The target is a TonB family protein from Betaproteobacteria.

Target sequence: MLPAKAASGRLEPVTREAPMFPRDALAQGIDRGTVRARLSIDASGKVTDVEILEAQPRRVFDRAVRSALGRWTYPPGEASRTTVVEVAFQRD

Starting nanobody, numbered sequentially along the chain: QVQLQESGGGLVQAGESLRLSCAASGGTSSIQTMGWFRQAPGKEREFVASIIWSGGITYAMDFVKGRFTISRDNSKNTLYLQMNSLKPEDTAVYYCAAGKGRQFFIANNQADYWGQGTQVTVSS

Backbone model:
Amino acid sequence: MLPAKAASGRLEPVTREAPMFPRDALAQGIDRGTVRARLSIDASGKVTDVEILEAQPRRVFDRAVRSALGRWTYPPGEASRTTVVEVAFQRD
Amino acid sequence: QVQLQESGGGLVQAGESLRLSCAASGGTSSIQTMGWFRQAPGKEREFVASIIWSGGITYAMDFVKGRFTISRDNSKNTLYLQMNSLKPEDTAVYYCAAGKGRQFFIANNQADYWGQGTQVTVSS
Repeated sequence: MLPAKAASGRLEPVTREAPMFPRDALAQGIDRGTVRARLSIDASGKVTDVEILEAQPRRVFDRAVRSALGRWTYPPGEASRTTVVEVAFQRD
Repeated sequence: QVQLQESGGGLVQAGESLRLSCAASGGTSSIQTMGWFRQAPGKEREFVASIIWSGGITYAMDFVKGRFTISRDNSKNTLYLQMNSLKPEDTAVYYCAAGKGRQFFIANNQADYWGQGTQVTVSS
């Protein structure tokens, strides 16, 4: 049996569902924002936690980011993996 | 059939900026996601950034964060990549891609439609 080749060093998700633009933001005339979040990933590749690190504006896009990114999946692997991602919202 | 045509590539000096465009035509109502990939000589094609067609929600890889901005003009079915502070390592053929799923791209073969590519060369 040949040893498995080492991964490239990037943590690549299997699924990466996009957040929805929040209706409350639209109603308030907020047309852009950014959220930076830390994802915690278990050995099966499930996202078990989404920690908001920075958000501008605050408390506008947080729930949309948690909802979508919480459903992301990753390949099975090491327990207790984390990664940081940034999602930007820009409505035309 | 969806058709994608890139433009805006060229030769620039390190530190300069370049804006790529990608015009989409044909059955574009089926497109949920667009994005950019790049391929340097001898390397695998790699994902750069994508945007969800409705709502303008974007994701970009860390290696370009802060330097490249993806955007779109919905009225023209046109995708843009603004590339600032260019470095020689950004030299690659840049490809526009489109997909039917509402997902940011993950791997280079997940897009349903591809453009023919535009060369970006950054000299030191």

All structures and outcomes here are computed, not measured by experiment.

Problem. Would the starting nanobody be predicted to bind more weakly with G55E and I57T in CDR2 and F104M and F105S in CDR3?

Solution. Yes, more weakly. Neither the start nor this mutant can be placed reliably on the target, so contacts cannot explain the difference. The start remains the baseline, the best design so far.

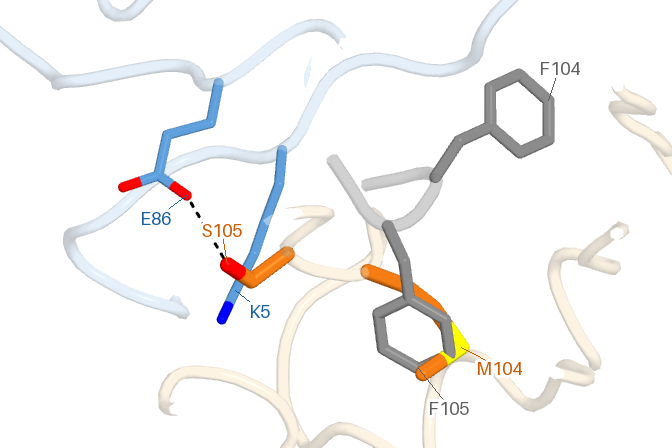
F104M and F105S near target K5 and E86, with the old binder overlaid on the new pose; old side chains are gray, new ones orange and target residues blue. In every panel, a dashed line is a polar contact in that particular model; a bond that most other predictions lack is treated as absent in the text.

Problem. Do I52M and T58R in CDR2, with R102V in CDR3, make the predicted association less stable?

Solution. Yes, it becomes less stable. A positive charge moves from one loop to the other, but the binding position is still uncertain and the cause is unclear. The baseline stays.

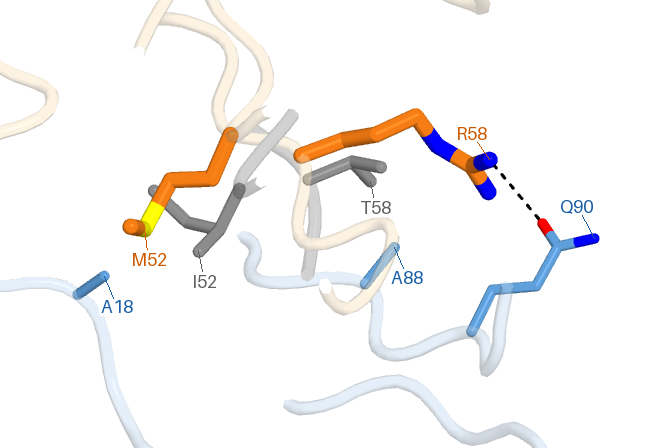
T58R and I52M with target A18, A88 and Q90.

Problem. Evaluate G56R in CDR2 with R102Y and F104Y in CDR3: better, worse or equivalent?

Solution. A worse binder, by prediction. The new tyrosines offer rings and hydroxyl groups, yet no dependable interface emerges. The replacements are dropped.

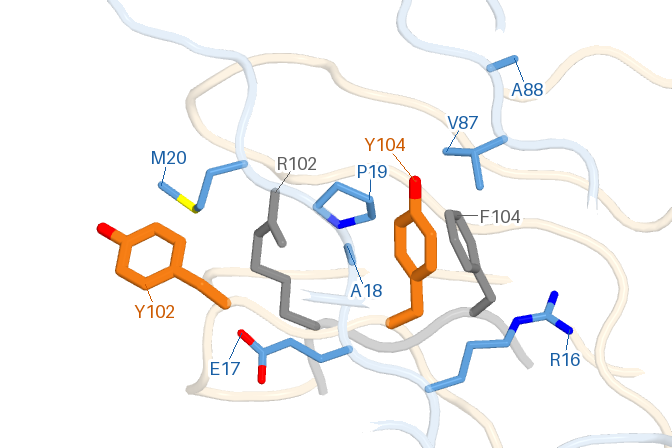
F104Y and R102Y beside target R16 to M20.

Problem. Does combining G55Y and I57D in CDR2 with Q103Y and I106N in CDR3 enhance modelled binding?

Solution. No, it reduces it. Two hydrophobic isoleucines become polar, though without a trustworthy pose their role cannot be judged. The start is retained.

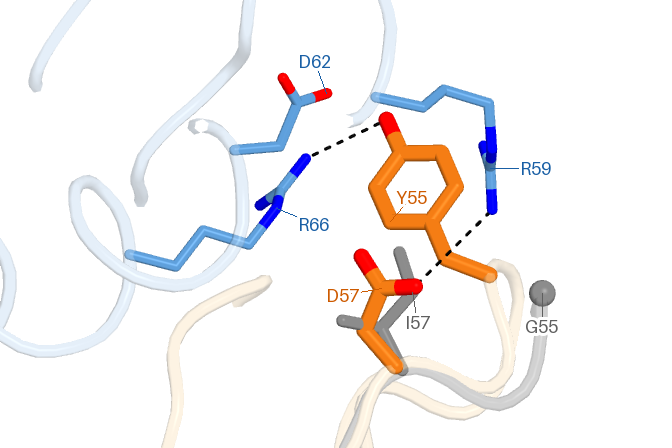
I57D and G55Y near target R59, D62 and R66, with the old binder overlaid on the new pose.

Problem. Weaker or stronger: the binder with I57Y in CDR2 and R102Y and Q103E in CDR3?

Solution. Weaker, in the prediction. Extra aromatic surface and a more negative CDR3 leave the placement unresolved, and the baseline is unchanged.

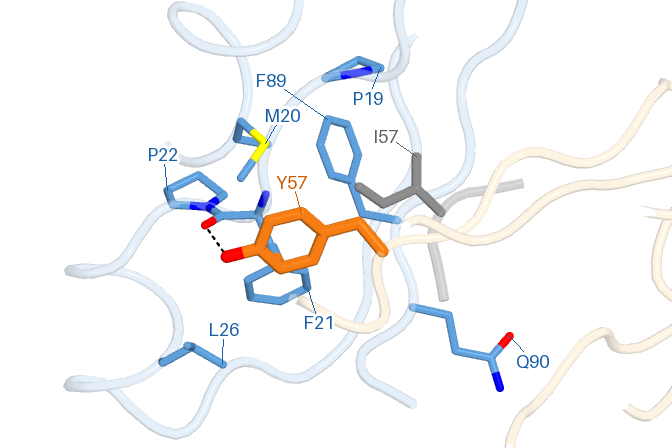
I57Y with target P19, F21 and F89.

Problem. Is the mutant with G56Y, T58S and Y59I, all in CDR2, expected to be a weaker binder?

Solution. Not weaker; stronger, in fact, and a well-defined pose appears. Binder Y56 forms a backbone-to-backbone hydrogen bond with target Q90 and rests against R91 and D92. Binder S58 pairs its backbone with target A88, while I59 nestles against target W72, V85 and V87.

This pattern suggests that CDR2 lies along a target strand as though extending a sheet, with isoleucine covering a hydrophobic patch. The three replacements share the credit and form the new baseline.

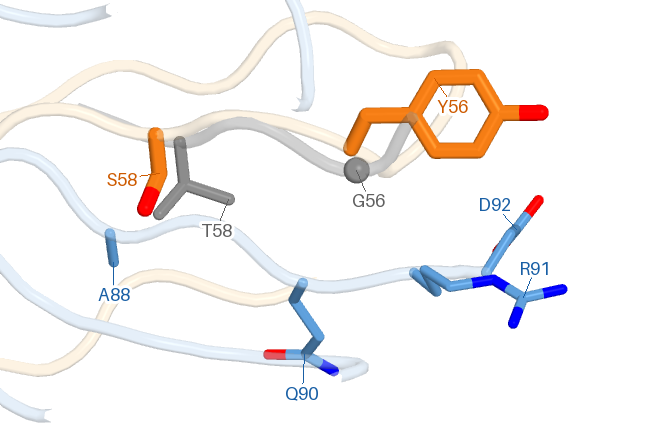
G56Y and T58S with target A88, Q90, R91 and D92.

Problem. Do Q32K in CDR1, G55R in CDR2, and G99E and F104L in CDR3 destabilize the modelled complex?

Solution. No, it becomes more stable. Binder E99 makes a salt bridge to target R16, where glycine had no lasting contact. Binder L104 keeps phenylalanine's backbone bond to target R16 and its contacts with A18 and W72, and also reaches V87. Binder R55 only grazes the target, as glycine did, and position 32 stays out of steady contact.

The pose shifts. Binder F105 now lies against target E12 and P13 and hydrogen-bonds to R16 through its backbone, while binder I52 leaves target A18 and I106 leaves R16. Charge pairing and a closer CDR3 fit plausibly contribute, though neither is isolated. All four replacements are carried forward.

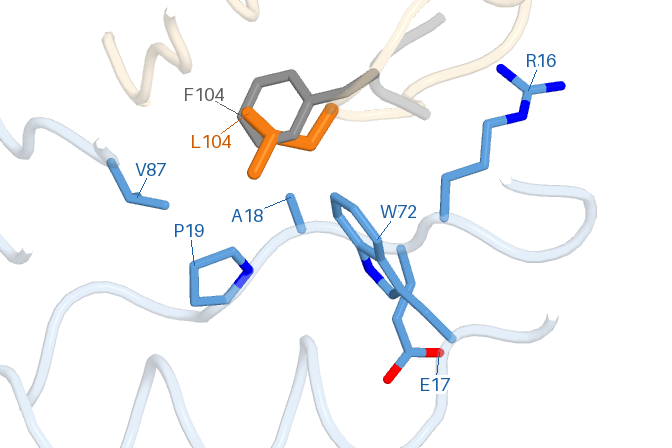
F104L with target R16, A18, W72 and V87, with the old binder overlaid on the new pose.

Problem. Evaluate Y56T in CDR2 with E99A and N109G in CDR3: better, worse or equivalent?

Solution. Far worse, by prediction, with no reliable pose left. Alanine cannot reproduce the salt bridge from binder E99 to target R16, and threonine offers target Q90 less surface than tyrosine. Either loss seems likelier to matter than that of binder N109, which only brushed target E12. The baseline holds.

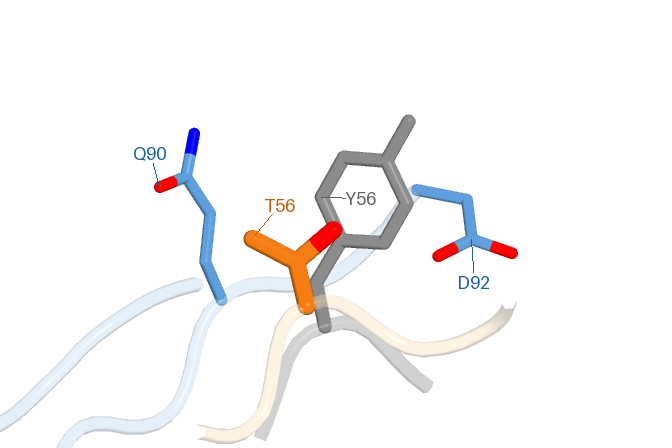
Y56T with target Q90 and D92.

Problem. Do R55Q and S58D in CDR2, with Q103L in CDR3, enhance predicted binding?

Solution. No, they reduce it sharply, and the placement becomes uncertain. Binder R55 had only skimmed target M20 and Q90, but S58 paired with target A88 and Q103 lay against R16. A charge in the strand pairing may be costly, as may losing a polar neighbor of the arginine. None is kept.

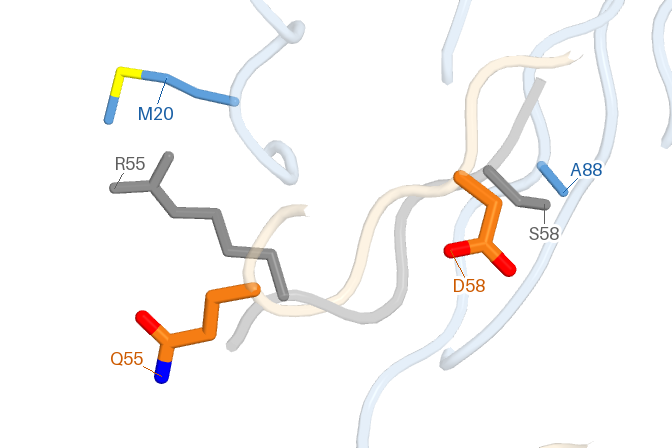
S58D and R55Q with target M20 and A88.

Problem. Weaker or stronger: the binder with R55Y and S58E in CDR2 and Q110D in CDR3?

Solution. Predicted to be much weaker, without a dependable pose. Binder Q110 had slight contact with target R16, but an acid there does not rescue this combination. This mutant and the previous one both remove binder R55 and acidify position 58, so those effects cannot be separated. The baseline stays.

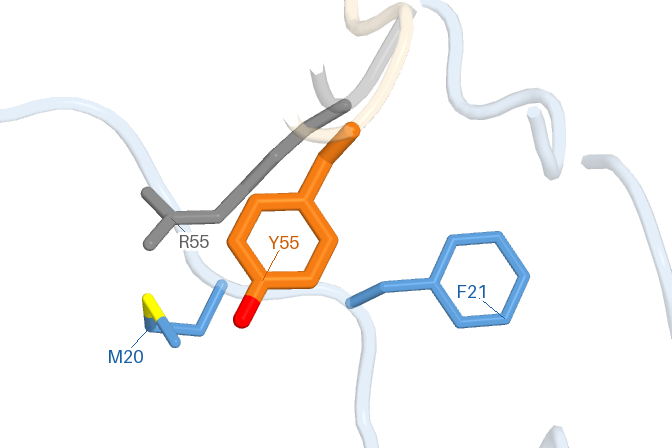
R55Y with target M20 and F21.

Problem. Would R55Y, Y56R and I59F in CDR2, plus L104Y in CDR3, give a weaker binder in the model?

Solution. Yes, a far weaker one that cannot be placed with confidence. Binder I59 and L104 both contacted target W72 and V87, so rings at both positions may crowd that patch. The tyrosine against target Q90 is also gone. The mutant is set aside.

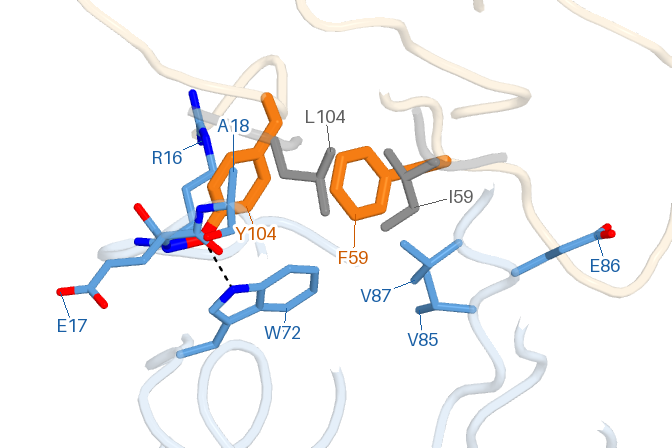
L104Y and I59F with target R16, W72, V85 and V87.

Problem. Do S58A and I59F in CDR2, with L104Y in CDR3, make the computed association less stable?

Solution. Yes, much less stable, and the defined pose disappears. The same two rings fare badly with binder R55 and Y56 intact, which supports crowding near target W72. Alanine could in principle keep the backbone bond to target A88, though losing serine's hydroxyl may still matter. Nothing is carried forward.

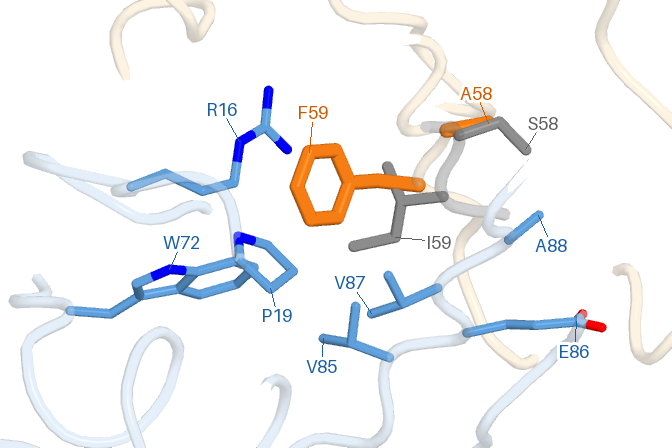
I59F and S58A with target W72, V85, V87 and A88.

Problem. Evaluate Y56H in CDR2 with F105E and N108F in CDR3: better, worse or equivalent?

Solution. A worse binder, as modelled. Binder H56 preserves the backbone bond to target Q90 and leans on R91. However, E105 gives up phenylalanine's contacts with target E12, P13 and R16, and F108 loses asparagine's backbone bond to target E12.

The pose shifts, bringing binder I52, R55 and I57 to target A18 but separating E99 and Q103 from target R16, and I59 from V85. A loosened CDR3 is the likely cost. The baseline stands.

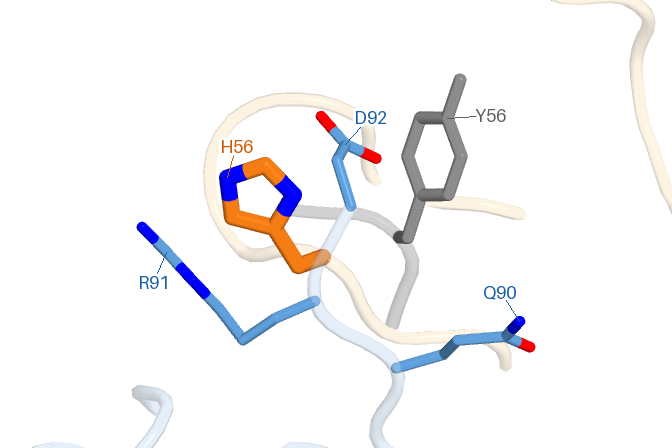
Y56H with target Q90, R91 and D92.

Problem. Does R102G alone, in CDR3, enhance predicted binding?

Solution. Yes, it does. Neither arginine nor glycine touches the target steadily, but the neighbors gain: binder Q103 hydrogen-bonds to the backbones of target R16 and E17, and F105 reaches target W72. Glycine's flexibility probably lets the loop settle closer. R102G joins the baseline.

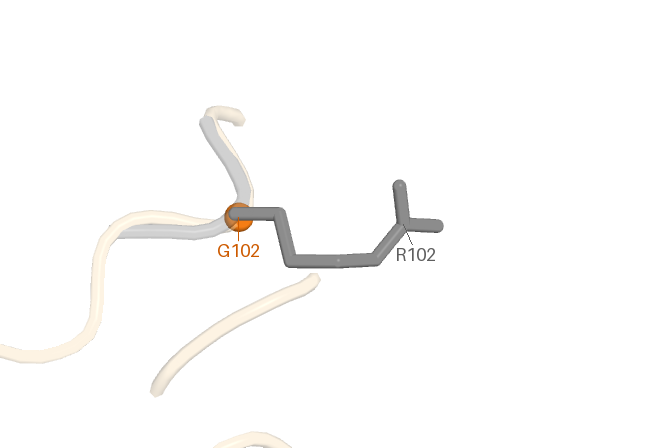
R102G, with no target residue near enough to be drawn.

Problem. Weaker or stronger: the binder with I59Y in CDR2 and Q103Y and F105Q in CDR3?

Solution. Much weaker by prediction, with no credible pose. The mutant removes binder Q103's amide from target R16 and E17, takes the F105 ring away from target P13 and W72, and returns a bulky tyrosine to position 59. Any of these could be responsible, and all are dropped.

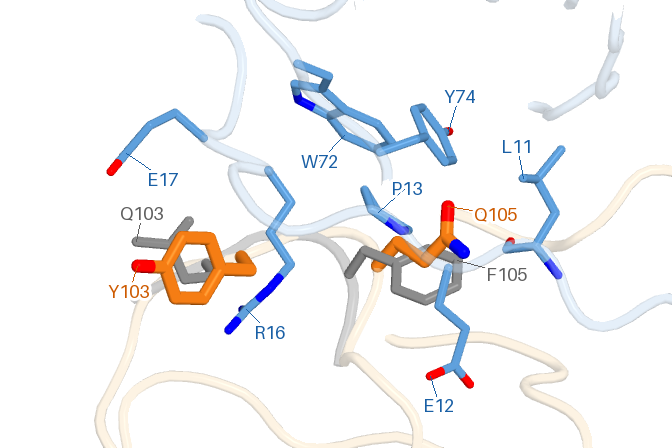
Q103Y and F105Q with target P13, R16, E17 and W72, with the mutant overlaid on the earlier pose.

Problem. Is binding expected to weaken with Y56N in CDR2 and L104M and N109K in CDR3?

Solution. Yes, greatly. Binder N56 still bonds to target Q90, but M104 merely rests against target R16, losing leucine's backbone bond there and its contacts with A18 and W72. Binder K109 loses asparagine's faint touch on target E12.

The pose shifts, breaking the salt bridges from binder E99 to target R16 and from framework E44 to target R10. Framework F47 gains contacts, but its neighbor E46 approaches the like-charged target E12. This seems a poorer arrangement overall, and the baseline remains.

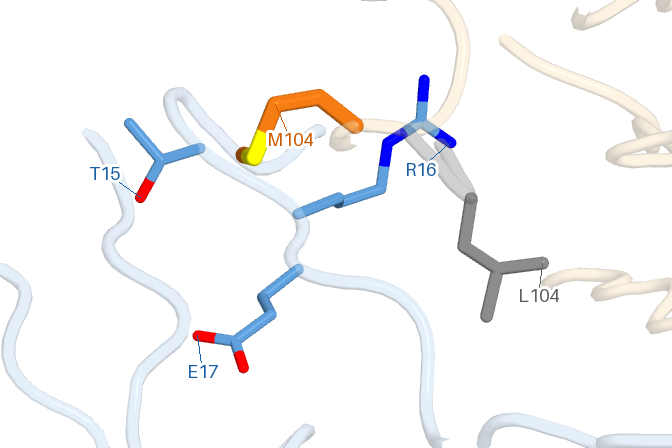
L104M with target T15, R16 and E17, with the old binder overlaid on the new pose.

Problem. Does F105L alone, in CDR3, make the modelled association less stable?

Solution. Yes, less stable. Phenylalanine spanned target E12, P13, R16 and W72, whereas leucine makes no lasting contact. Binder E99 and Q103 also lose their bonds to target R16, and I59 leaves target V85. New contacts, including binder I106 with target W72, do not compensate. Hydrophobicity alone appears insufficient: the broad ring probably braces the loop. F105 stays.

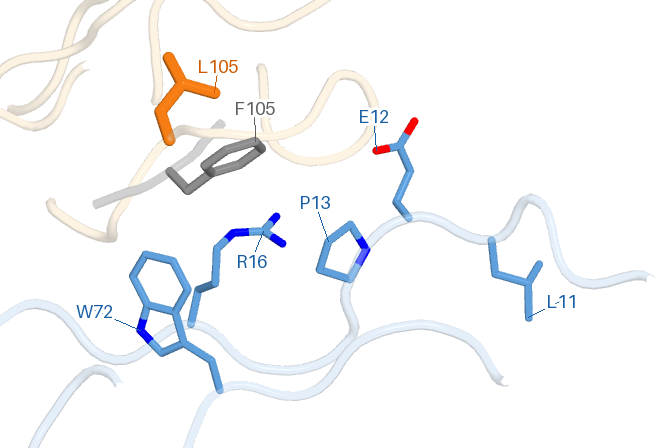
F105L with target E12, P13, R16 and W72.

Problem. Evaluate I59Y in CDR2 with E99T and F105A in CDR3: better, worse or equivalent?

Solution. Far worse in the prediction, and the binder's position is no longer clear. Both the acid and the ring that engaged target R16 are removed, while tyrosine replaces the isoleucine beside target W72, V85 and V87. Their individual costs are unknown. The baseline is kept.

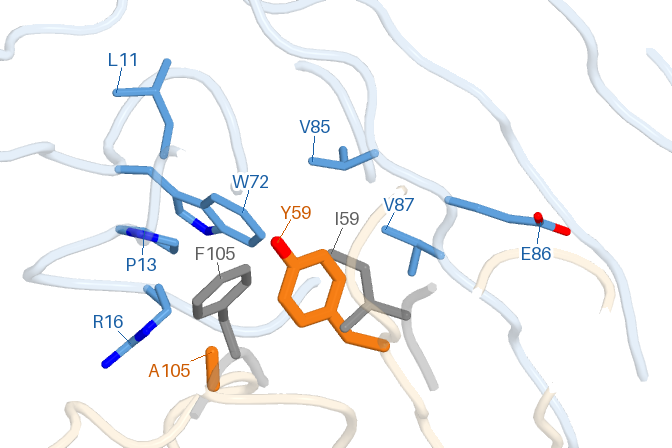
I59Y and F105A with target P13, R16, W72 and V85.

Problem. Do I57V and I59M in CDR2, with N108E in CDR3, enhance computed binding?

Solution. Yes, greatly. Binder V57 keeps isoleucine's contacts with target P19 and F89, and M59 keeps target W72 and V85 but gives up V87. Binder E108 retains the backbone bond to target E12, although it loses contact with R10 and sits near E12's like charge. Elsewhere, binder R55 gains a hydrogen bond to the backbone of target A18, and Y56 reaches target R91.

A smaller valine and a flexible methionine may let CDR2 seat better, but the contacts do not fully explain so large a gain. All three replacements are kept.

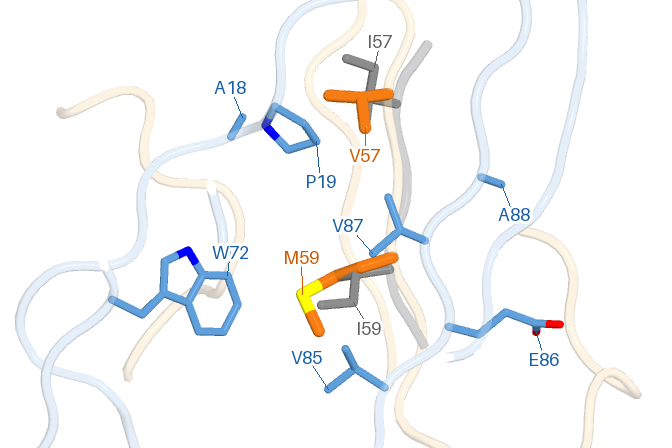
I57V and I59M with target P19, W72, V85 and V87.

This mutant is the best design overall, predicted to bind far better than the start and with a confidently modelled interface.

Final sequence: QVQLQESGGGLVQAGESLRLSCAASGGTSSIKTMGWFRQAPGKEREFVASIIWSRYVSMAMDFVKGRFTISRDNSKNTLYLQMNSLKPEDTAVYYCAAEKGGQLFIAENQADYWGQGTQVTVSS

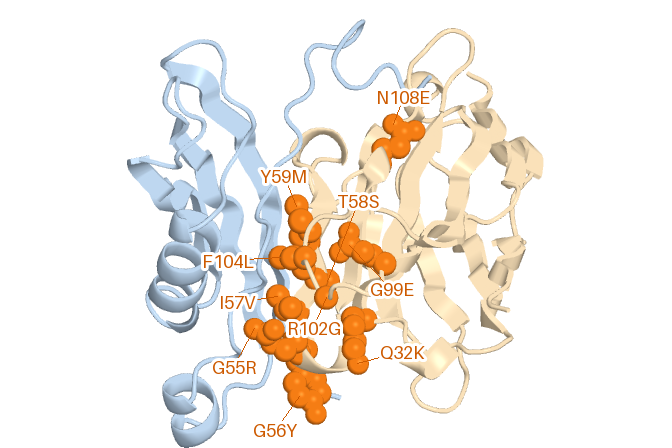
The whole final complex, with the target pale blue, the binder pale orange and side chains that differ from the start as orange spheres.

The predictions favor a binder that runs along the target's strand, pairing the backbones of binder 56, 58, 60 and 62 with target Q90, A88, E86 and V84. They favor tyrosine at 56, small uncharged serine at 58, and nonaromatic hydrophobic side chains at 57 and 59, the latter against target W72 and V85. Binder R55 bonds to the backbone of target A18 and P19, and framework D62 adds a salt bridge to target R36.

In CDR3, they favor surrounding target R16 with an acid at binder 99, glutamine at 103, leucine at 104 and phenylalanine at 105, with glycine at 102 apparently easing the fit. Single replacements support only G102 and F105; the other preferences are inferred from combinations and contacts. The predictions argue against losing the ring at 105 or the acid at 99, and against charges at 58, rings at 59 and tyrosine at 104.